A binder for this site had to deal with two kinds of chemistry at once. Helices displayed aromatic and aliphatic side chains, which are best buried away from water. Among and beside them lay arginines, lysines and glutamates, along with exposed backbone in a neighbouring strand and loop, and such groups are costly to bury without a polar partner.

The target was a MerR family transcriptional regulator from unclassified Bacteroidota, possibly just one domain of it: MDKMYYKISEVSQMLGETYATLRFWESEFADRLRIHKIKGTRYYKDEDIETIKNIQYLLRKAGCTIEGAKAKLANDTHRVAARRDVSERLRAVRDELLAIRREINTTSFTDDVIID

The starting binder was an antibody Fv with a heavy and a light chain: VH: EVQLVESGAEVKKPGASVKVSCKASGYTFTEYPMHWVRQAPGQRLEWMGWILVDNGMSKYSQKFQDRVTITRDTSASTAYMELSSLRSEDTAIYYCARFDEVESSSDDYDYVAYLDYWGQGTLVTVSS VL: QSALTQPASVSGSPGQSITISCTGTSSDVGDHTVVSWFQQHPGKAPKLMLYDVSVRASGVSSRFSGSKSGNTASLTISGLQAEDEADYYCSSLTSSLKVVFGGGTKLTVL

Folding the sequences together gives this model.
Amino acid sequence: MDKMYYKISEVSQMLGETYATLRFWESEFADRLRIHKIKGTRYYKDEDIETIKNIQYLLRKAGCTIEGAKAKLANDTHRVAARRDVSERLRAVRDELLAIRREINTTSFTDDVIID
Amino acid sequence: EVQLVESGAEVKKPGASVKVSCKASGYTFTEYPMHWVRQAPGQRLEWMGWILVDNGMSKYSQKFQDRVTITRDTSASTAYMELSSLRSEDTAIYYCARFDEVESSSDDYDYVAYLDYWGQGTLVTVSS
Amino acid sequence: QSALTQPASVSGSPGQSITISCTGTSSDVGDHTVVSWFQQHPGKAPKLMLYDVSVRASGVSSRFSGSKSGNTASLTISGLQAEDEADYYCSSLTSSLKVVFGGGTKLTVL
């Protein structure tokens, strides 16, 4: 709510990407990522994180090349974000179904365990 | 213990290609980028490029950009450097080196990065 | 692209302290003030000695220390020993995500 900026370590943790990957994407997608930088320290806004999530989706889930991802972001950012959101929701449903199957087949967890 | 073991020495003719391998062990291969650095006889260390092992994306030195391809095989924990259109001045020892990075506590930068472990080197000789 | 300048050679007697400099241009070094130092004996791969200007790599003697002032990083070896005779390289990561090496310094122990 009150957090205006994130450090590279926080973005790395949120997205499961290394610092090297985040810097590589910043360089390749410079037209869309203008990370605020003071004395070599990066400060990411929510808008930046959403852009990075779209890049991550296109490169890791949708299987685009760098050039293909640039083209998709240039032509229809809303469509990319919508496809990413659908993919995330389907993954969440899959994970819930797998957890239910484990509960039926094993005695692994209590109801108060937070997974993930 | 972290180890990087490179393929054996190679002798090539001008115009040929060479592909050097670097097999990693003792750590999670996909968590660390891999760099390639060469050293001609009596010369300085010369950076060639790097690969993000997790996703296969790479960046090359401008000098080598037209001739170098850096790849990896995650199932074999092995990185590769291929140099094409070889010339006699490409005679050198070729090193792979692991890239590590940590968050910095300094106000001047947000991370520190360095090449912490090196392969033993692969001599590539280019002669007619 | 950042360029790192080192002296071609330095020498010292056993037990003395010596310093090797590494100077970058102000425009690139200002964003990448972190310098690493490597030791290379003849016929061997480089070995990381220091990173983050002054942090010693695992197993590196406290005789090796590092500092930075302005655009110049320095490696200091105190209590010089014969086995310290080697080539020494500094390096940094440039703002364009490329690694730059210094030209190397040959240390001779007399």
């Amino acid at each position: 709510m009150d957090k205006m900026y994130y450090k590279i370590s926080e973005v790395s943790q949120m997205l499961g990407e290394t610092y090297a990957t985040l810097r590589f994407w910043e360089s390749e997608f410079a037209d869309r990522l203008r990370i605020h930088k003071i004395k070599g320290t990066r400060y990411y806004k929510d808008e930046d994180i959403e852009t990075i999530k779209n890049i991550q989706y296109l490169l890791r889930k949708a299987g685009c090349t760098i050039e293909g991802a640039k083209a998709k972001l240039a032509n229809d950012t809303h469509r990319v974000a919508a496809r990413r959101d659908v993919s995330e929701r389907l993954r969440a449903v899959r994970d819930e179904l797998l957890a239910i199957r484990r509960e039926i087949n094993t005695t692994s967890f209590t109801d108060d365990v937070i997974i993930d | 213990e972290v180890q990087l073991v490179e393929s054996g020495a190679e002798v090539k003719k001008p115009g040929a290609s060479v592909k050097v391998s670097c097999k990693a062990s003792g750590y999670t291969f996909t968590e660390y980028p891999m760099h390639w650095v060469r050293q001609a006889p009596g010369q300085r260390l010369e950076w060639m490029g790097w690969i993000l092992v997790d996703n296969g994306m790479s960046k090359y030195s401008q000098k080598f950009q037209d001739r170098v391809t850096i790849t990896r095989d995650t199932s074999a924990s092995t990185a590769y450097m291929e140099l094409s259109s070889l010339r006699s001045e490409d005679t050198a020892i070729y090193y792979c080196a692991r890239f590590d990075e940590v968050e910095s506590s300094s106000d001047d930068y947000d991370y520190v990065a360095y090449l912490d472990y090196w392969g033993q080197g692969t001599l590539v000789t280019v002669s007619s | 692209q950042s360029a790192l300048t080192q002296p071609a050679s330095v020498s010292g007697s056993p037990g003395q302290s010596i310093t090797i400099s590494c100077t970058g241009t102000s425009s690139d070094v200002g964003d990448h003030t972190v310098v690493s130092w490597f030791q290379q004996h003849p016929g061997k791969a480089p070995k990381l000695m220091l990173y983050d200007v002054s942090v010693r790599a695992s197993g590196v003697s406290s005789r090796f220390s590092g500092s930075k002032s302005g655009n110049t990083a320095s490696l200091t070896i105190s209590g010089l020993q014969a086995e310290d005779e080697a080539d020494y390289y500094c390096s940094s990561l440039t703002s364009s995500l490329k690694v730059v090496f210094g030209g190397g310094t040959k240390l001779t122990v007399l």

Positions are numbered sequentially along each chain, not by an antibody scheme. All structures and changes in binding were computed, and none was measured. Each step made one mutation in the parent, meaning the best design up to that point.

In the starting model, heavy W50, L52 and M57 of CDR-H2 covered a largely nonpolar patch that included target A20, F24, L59 and I66. Heavy K59 paired with target E28, and CDR-H3 reached across to target Y19, R23 and R42.

The first step was N to D at heavy position 55, in CDR-H2, and in silico it looked like a wash. The asparagine had only grazed target T21 and R60. An acid near an arginine might seem attractive, but the mutant complex could not be modelled with confidence, so there was no evidence of a new salt bridge. The parent was kept.

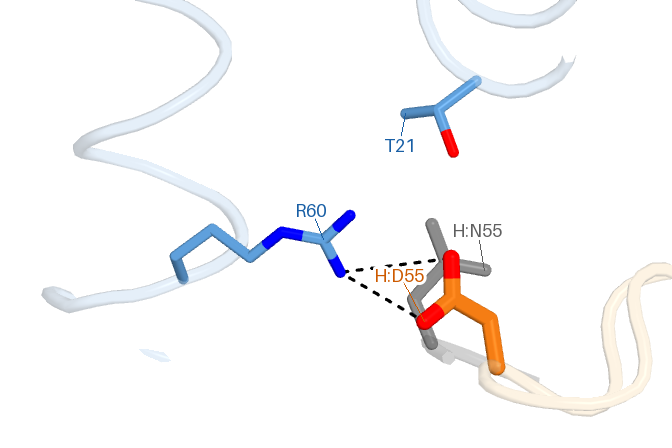
N to D at heavy position 55 beside target T21 and R60, with the old side chain gray, the new one orange and target residues blue. The close-ups each come from a single predicted structure, whose polar contacts are dashed; the discussion ignores those that don't recur across predictions.

With L to F at heavy position 52, binding was predicted to go down. The leucine had nestled against target A20, T21 and F24, whereas the mutant gave no reliable structure. Both side chains are hydrophobic, so the likely difficulty was fitting a larger, rigid ring into a space that suited a branched chain. Leucine stayed.

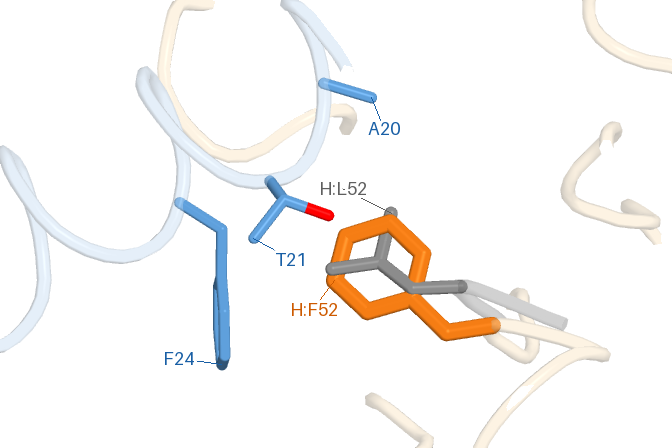
L to F at heavy position 52, with target A20, T21 and F24.

Our model suggested that S to K at heavy position 58 left recognition of the target about the same. Serine and lysine alike merely brushed target F24. This CDR-H2 side chain probably pointed away from the interface, where extra length and charge would matter little. The mutation was not adopted.

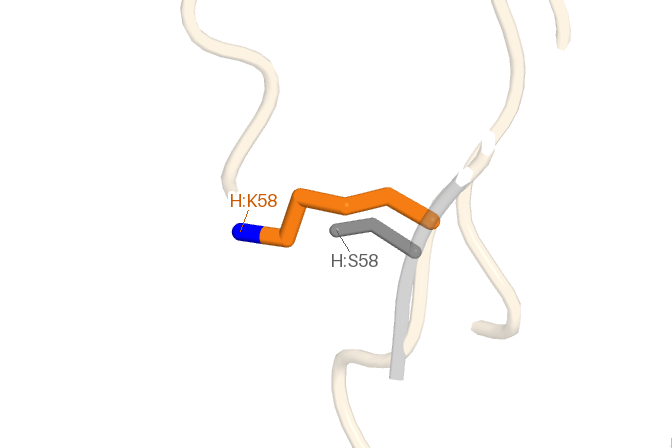
S to K at heavy position 58, with no target residue near enough to be drawn.

In silico, E to V at heavy position 101, in CDR-H3, was expected to lower affinity. The glutamate had lain against target Y19 and A20, hydrogen bonded to the backbone of A20 and formed a salt bridge with target R23. The mutant could not be placed confidently, but a valine side chain can make neither polar interaction, which plausibly explained the loss. Glutamate was retained.

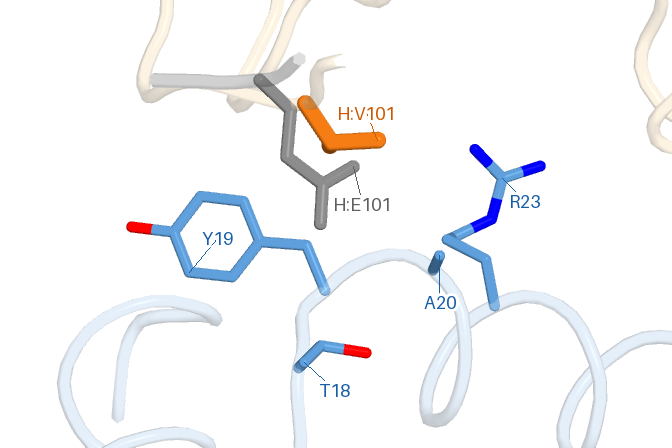
E to V at heavy position 101, with target T18, Y19, A20 and R23.

When P to W at heavy position 33 was checked computationally, it looked like a downgrade. This CDR-H1 proline had made only slight contact with target A20, and the tryptophan version yielded no trustworthy complex. A light contact need not mean spare room: the indole may have crowded the target helix, or the loop may have needed proline's rigidity. The parent stood.

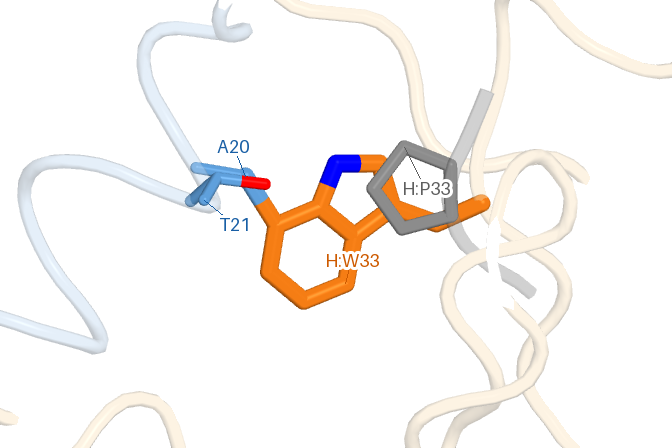
P to W at heavy position 33, with target A20 and T21.

With N to L at heavy position 55, predicted binding rose sharply. Where asparagine had skimmed target T21 and R60, leucine packed against target W25 and R60. Light H32 also gained contact with target K39. Arginine has a hydrocarbon stem beneath its charged tip, and that stem and the tryptophan ring apparently offered a nonpolar surface that neither asparagine nor aspartate could exploit. This design became the parent.

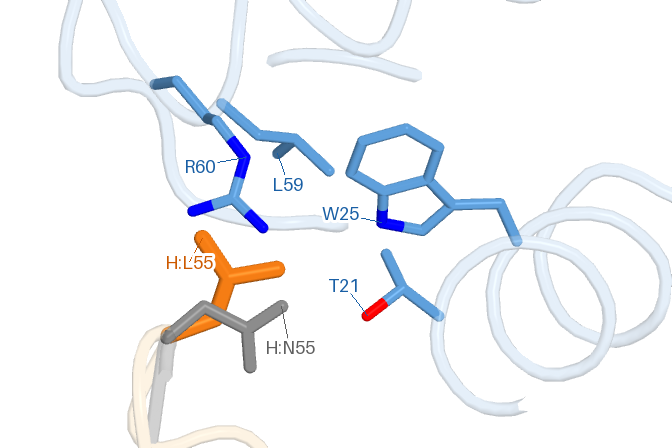
N to L at heavy position 55, with target T21, W25, L59 and R60.

The model suggested that D to E at heavy position 108 made little difference to recognition. The CDR-H3 aspartate had been in marginal contact with target K39, G40 and T41, and the longer glutamate was just as loosely associated with G40 and T41. Heavy Y111 picked up packing on target I8, without a clear overall benefit. Aspartate was kept.

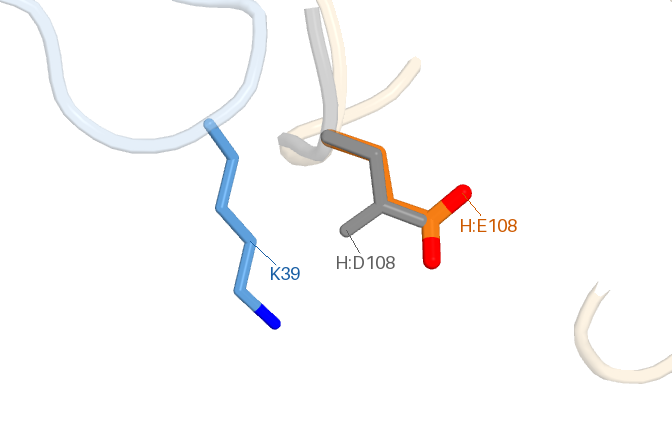
D to E at heavy position 108, with target K39.

In silico, D to F at heavy position 54 lowered expected affinity a great deal. The aspartate had formed a salt bridge with target R60, and without it no dependable complex emerged. Although this residue sat next to heavy L55, its job seemed quite different: it met the arginine's charge, which a bulky, neutral ring could not do. The mutation was discarded.

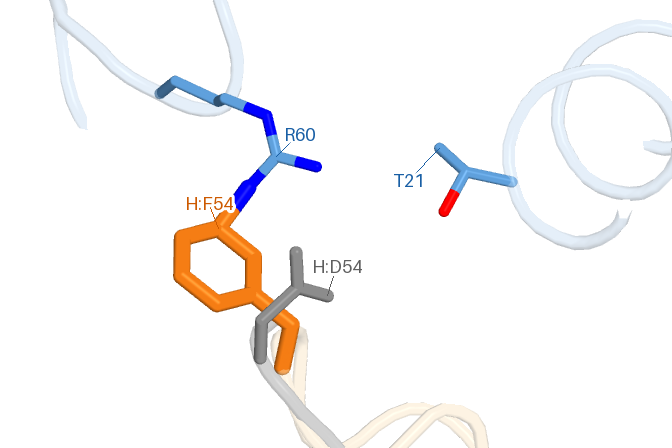
D to F at heavy position 54, with target T21 and R60.

Checked in silico, F to E at heavy position 99, in CDR-H3, looked like an upgrade. The phenylalanine had scarcely reached target A20 and R23, but the glutamate formed a salt bridge with R23. Further along the loop, heavy D108 gained packing and a salt bridge with target K39, plus a backbone hydrogen bond to target G40, while heavy E101 lost its packing on target A20. An underused ring had become a charged partner, and the loop's resettling may have helped too. This was the new parent.

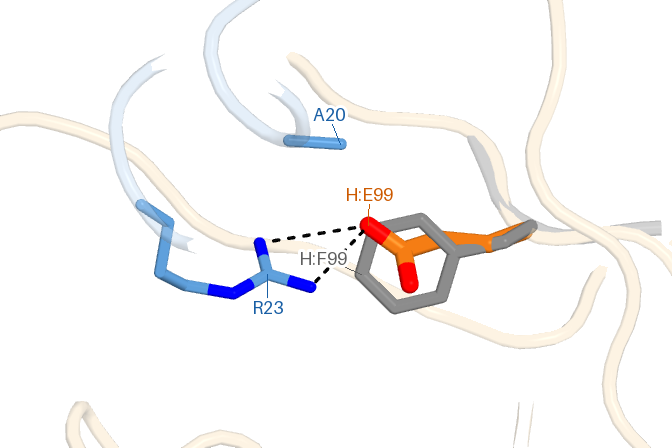
F to E at heavy position 99, with target A20 and R23.

If D to Y was applied at heavy position 110, the prediction was weaker binding. This CDR-H3 aspartate had packed on target I8 and T41, made a backbone hydrogen bond with target G40, and engaged target R42 through both its backbone and its charge. Tyrosine kept only a glancing contact with T41, and heavy D108 lost its hold on target K39 and G40. The aspartate, which appeared to anchor this stretch of loop, stayed.

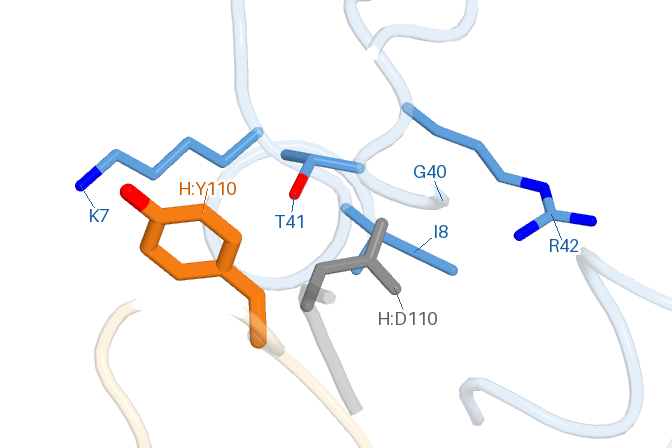
D to Y at heavy position 110, with target K7, I8, G40, T41 and R42.

Our model suggested that E to D at heavy position 99 severely hindered recognition. The salt bridge to target R23 vanished, and the aspartate found no stable target contact. Heavy D108 again let go of target K39 and G40, and new contacts from heavy D107 to target T41 and heavy D110 to target R42 did not compensate. One methylene shorter, the acid probably fell short of the arginine and carried an unpaired charge into the interface. Glutamate remained.

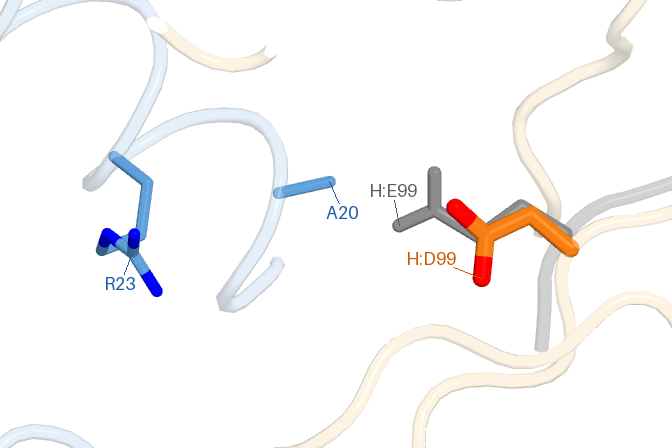
E to D at heavy position 99, with target A20 and R23.

In silico, L to S at light position 97, in CDR-L3, was expected to raise affinity. Leucine had packed on target R23 and S27, while serine touched R23 alone. Heavy Y109 gained a backbone hydrogen bond to target T41, and heavy D108 lost its packing on target K39. These contacts did not clearly explain the gain, though a small polar residue may have sat more easily beside the arginine. The mutant became the parent.

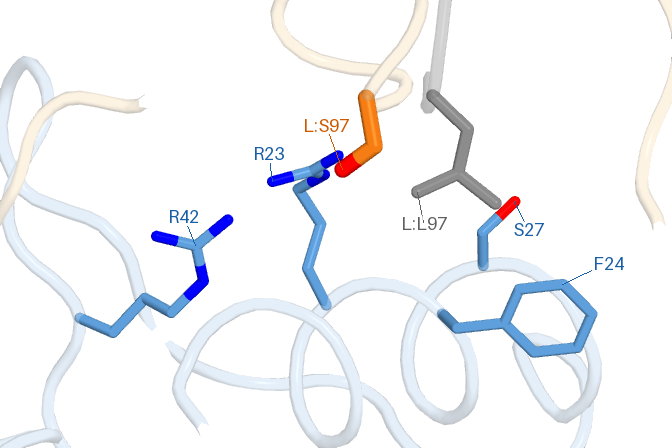
L to S at light position 97, with target R23, F24, S27 and R42.

The next step, H to Y at light position 32, looked neutral in the calculation. Both rings packed against target K39 from CDR-L1, suggesting that either could serve as a flat surface for the lysine to lie on. Histidine was left in place.

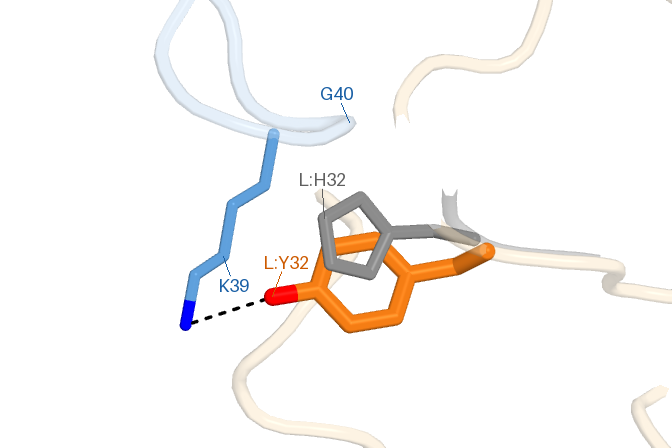
H to Y at light position 32, with target K39 and G40.

With Y to A at heavy position 111, modelled binding fell. The CDR-H3 tyrosine had packed on target I8 and Y19 and hydrogen bonded to target R23, whereas alanine kept only the Y19 contact. Heavy E101 gained a salt bridge with R23, but heavy W50, heavy Y109 and light H32 each lost a target contact. Removing the ring and its hydroxyl seemed to loosen the surrounding interface, and the parent was kept.

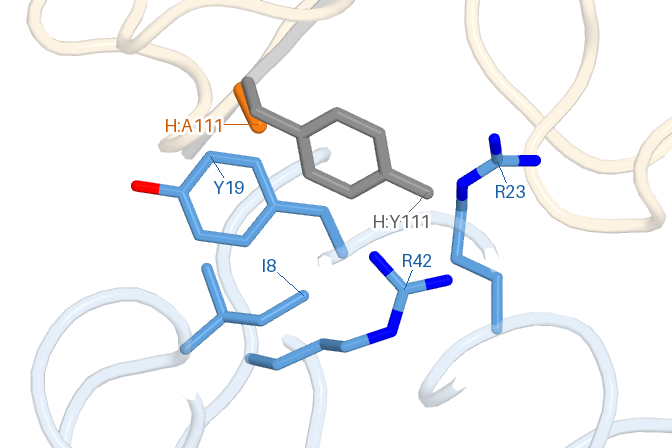
Y to A at heavy position 111, with target I8, Y19, R23 and R42.

The model suggested that Y to L at heavy position 111 also impaired recognition. Leucine packed on target I8, Y19 and R23 but could not hydrogen bond to the arginine. Heavy E101 gained contacts with target A20 and R23 while losing its bond to the Y19 backbone, and heavy D108 lost its links to target K39 and G40. Hydrophobic bulk alone was apparently insufficient, so tyrosine stayed.

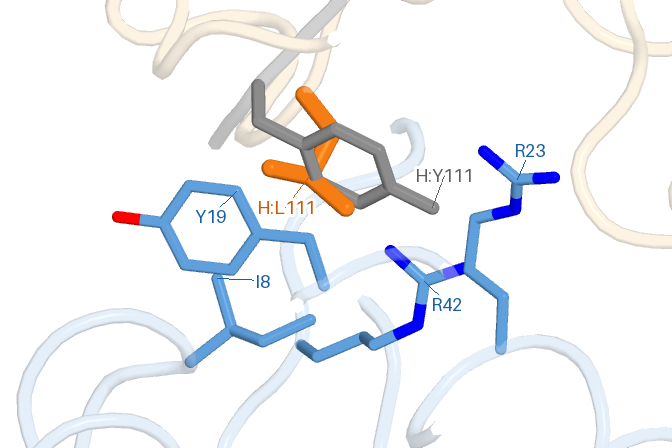
Y to L at heavy position 111, with target I8, Y19, R23 and R42.

In silico, D to L at heavy position 110 reduced expected affinity. Leucine only brushed target G40 and T41, giving up the aspartate's bonds to target G40 and R42. Heavy D108 switched from target K39 to target K7, and heavy Y109 came off G40. A side chain of similar shape but no charge did not seem able to hold the loop in place. It was not carried forward.

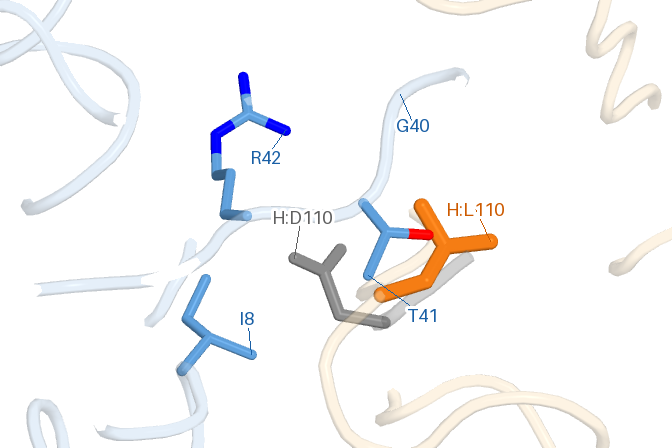
D to L at heavy position 110, with target I8, G40, T41 and R42.

Checked computationally, D to S at heavy position 110 looked like a major downgrade. Serine made only faint contact with target I8, T41 and R42, and heavy D108 and Y109 lost their polar bonds to target K39, G40 and T41. Since aromatic, aliphatic and small polar replacements all fared worse, the carboxylate was probably the essential feature. The parent was unchanged.

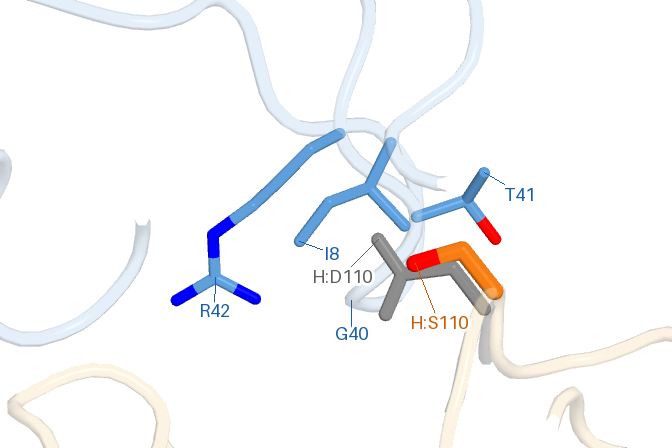
D to S at heavy position 110, with target I8, G40, T41 and R42.

The best design overall therefore carried N to L at heavy position 55, F to E at heavy position 99 and L to S at light position 97. Its interface was modelled with confidence, and it was predicted to bind far better than the starting antibody.

Its sequence was: VH: EVQLVESGAEVKKPGASVKVSCKASGYTFTEYPMHWVRQAPGQRLEWMGWILVDLGMSKYSQKFQDRVTITRDTSASTAYMELSSLRSEDTAIYYCAREDEVESSSDDYDYVAYLDYWGQGTLVTVSS VL: QSALTQPASVSGSPGQSITISCTGTSSDVGDHTVVSWFQQHPGKAPKLMLYDVSVRASGVSSRFSGSKSGNTASLTISGLQAEDEADYYCSSLTSSSKVVFGGGTKLTVL

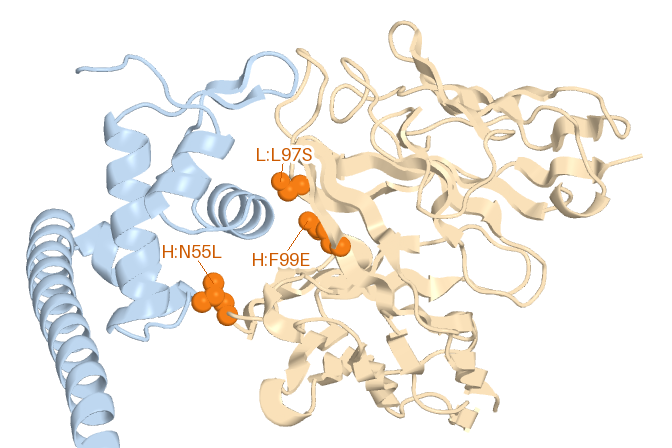
The whole final complex, with the target pale blue, the binder pale orange and the side chains that differ from the start as orange spheres.

For this target, the predictions favored an acid of suitable reach for each of three arginines: heavy D54 for target R60, heavy E99 for target R23 and heavy D110 for target R42. They also favored glutamate over valine at heavy position 101, facing the backbone of target Y19 and A20, and tyrosine at heavy position 111, combining packing with a hydrogen bond to target R23.

On the nonpolar patch they favored leucines, with heavy L52 against target A20 and F24 and heavy L55 against target W25 and the stem of R60. Heavy W50, M57 and K59 also contributed contacts but were never varied. Serine was preferred to leucine at light position 97, while the substitutions tried at heavy 58, heavy 108 and light 32 mattered little. The changes to avoid, by these predictions, were larger rings at heavy positions 33 and 52, loss of the acids at heavy 54, 101 and 110, shortening of heavy E99, and an aliphatic residue in place of heavy Y111.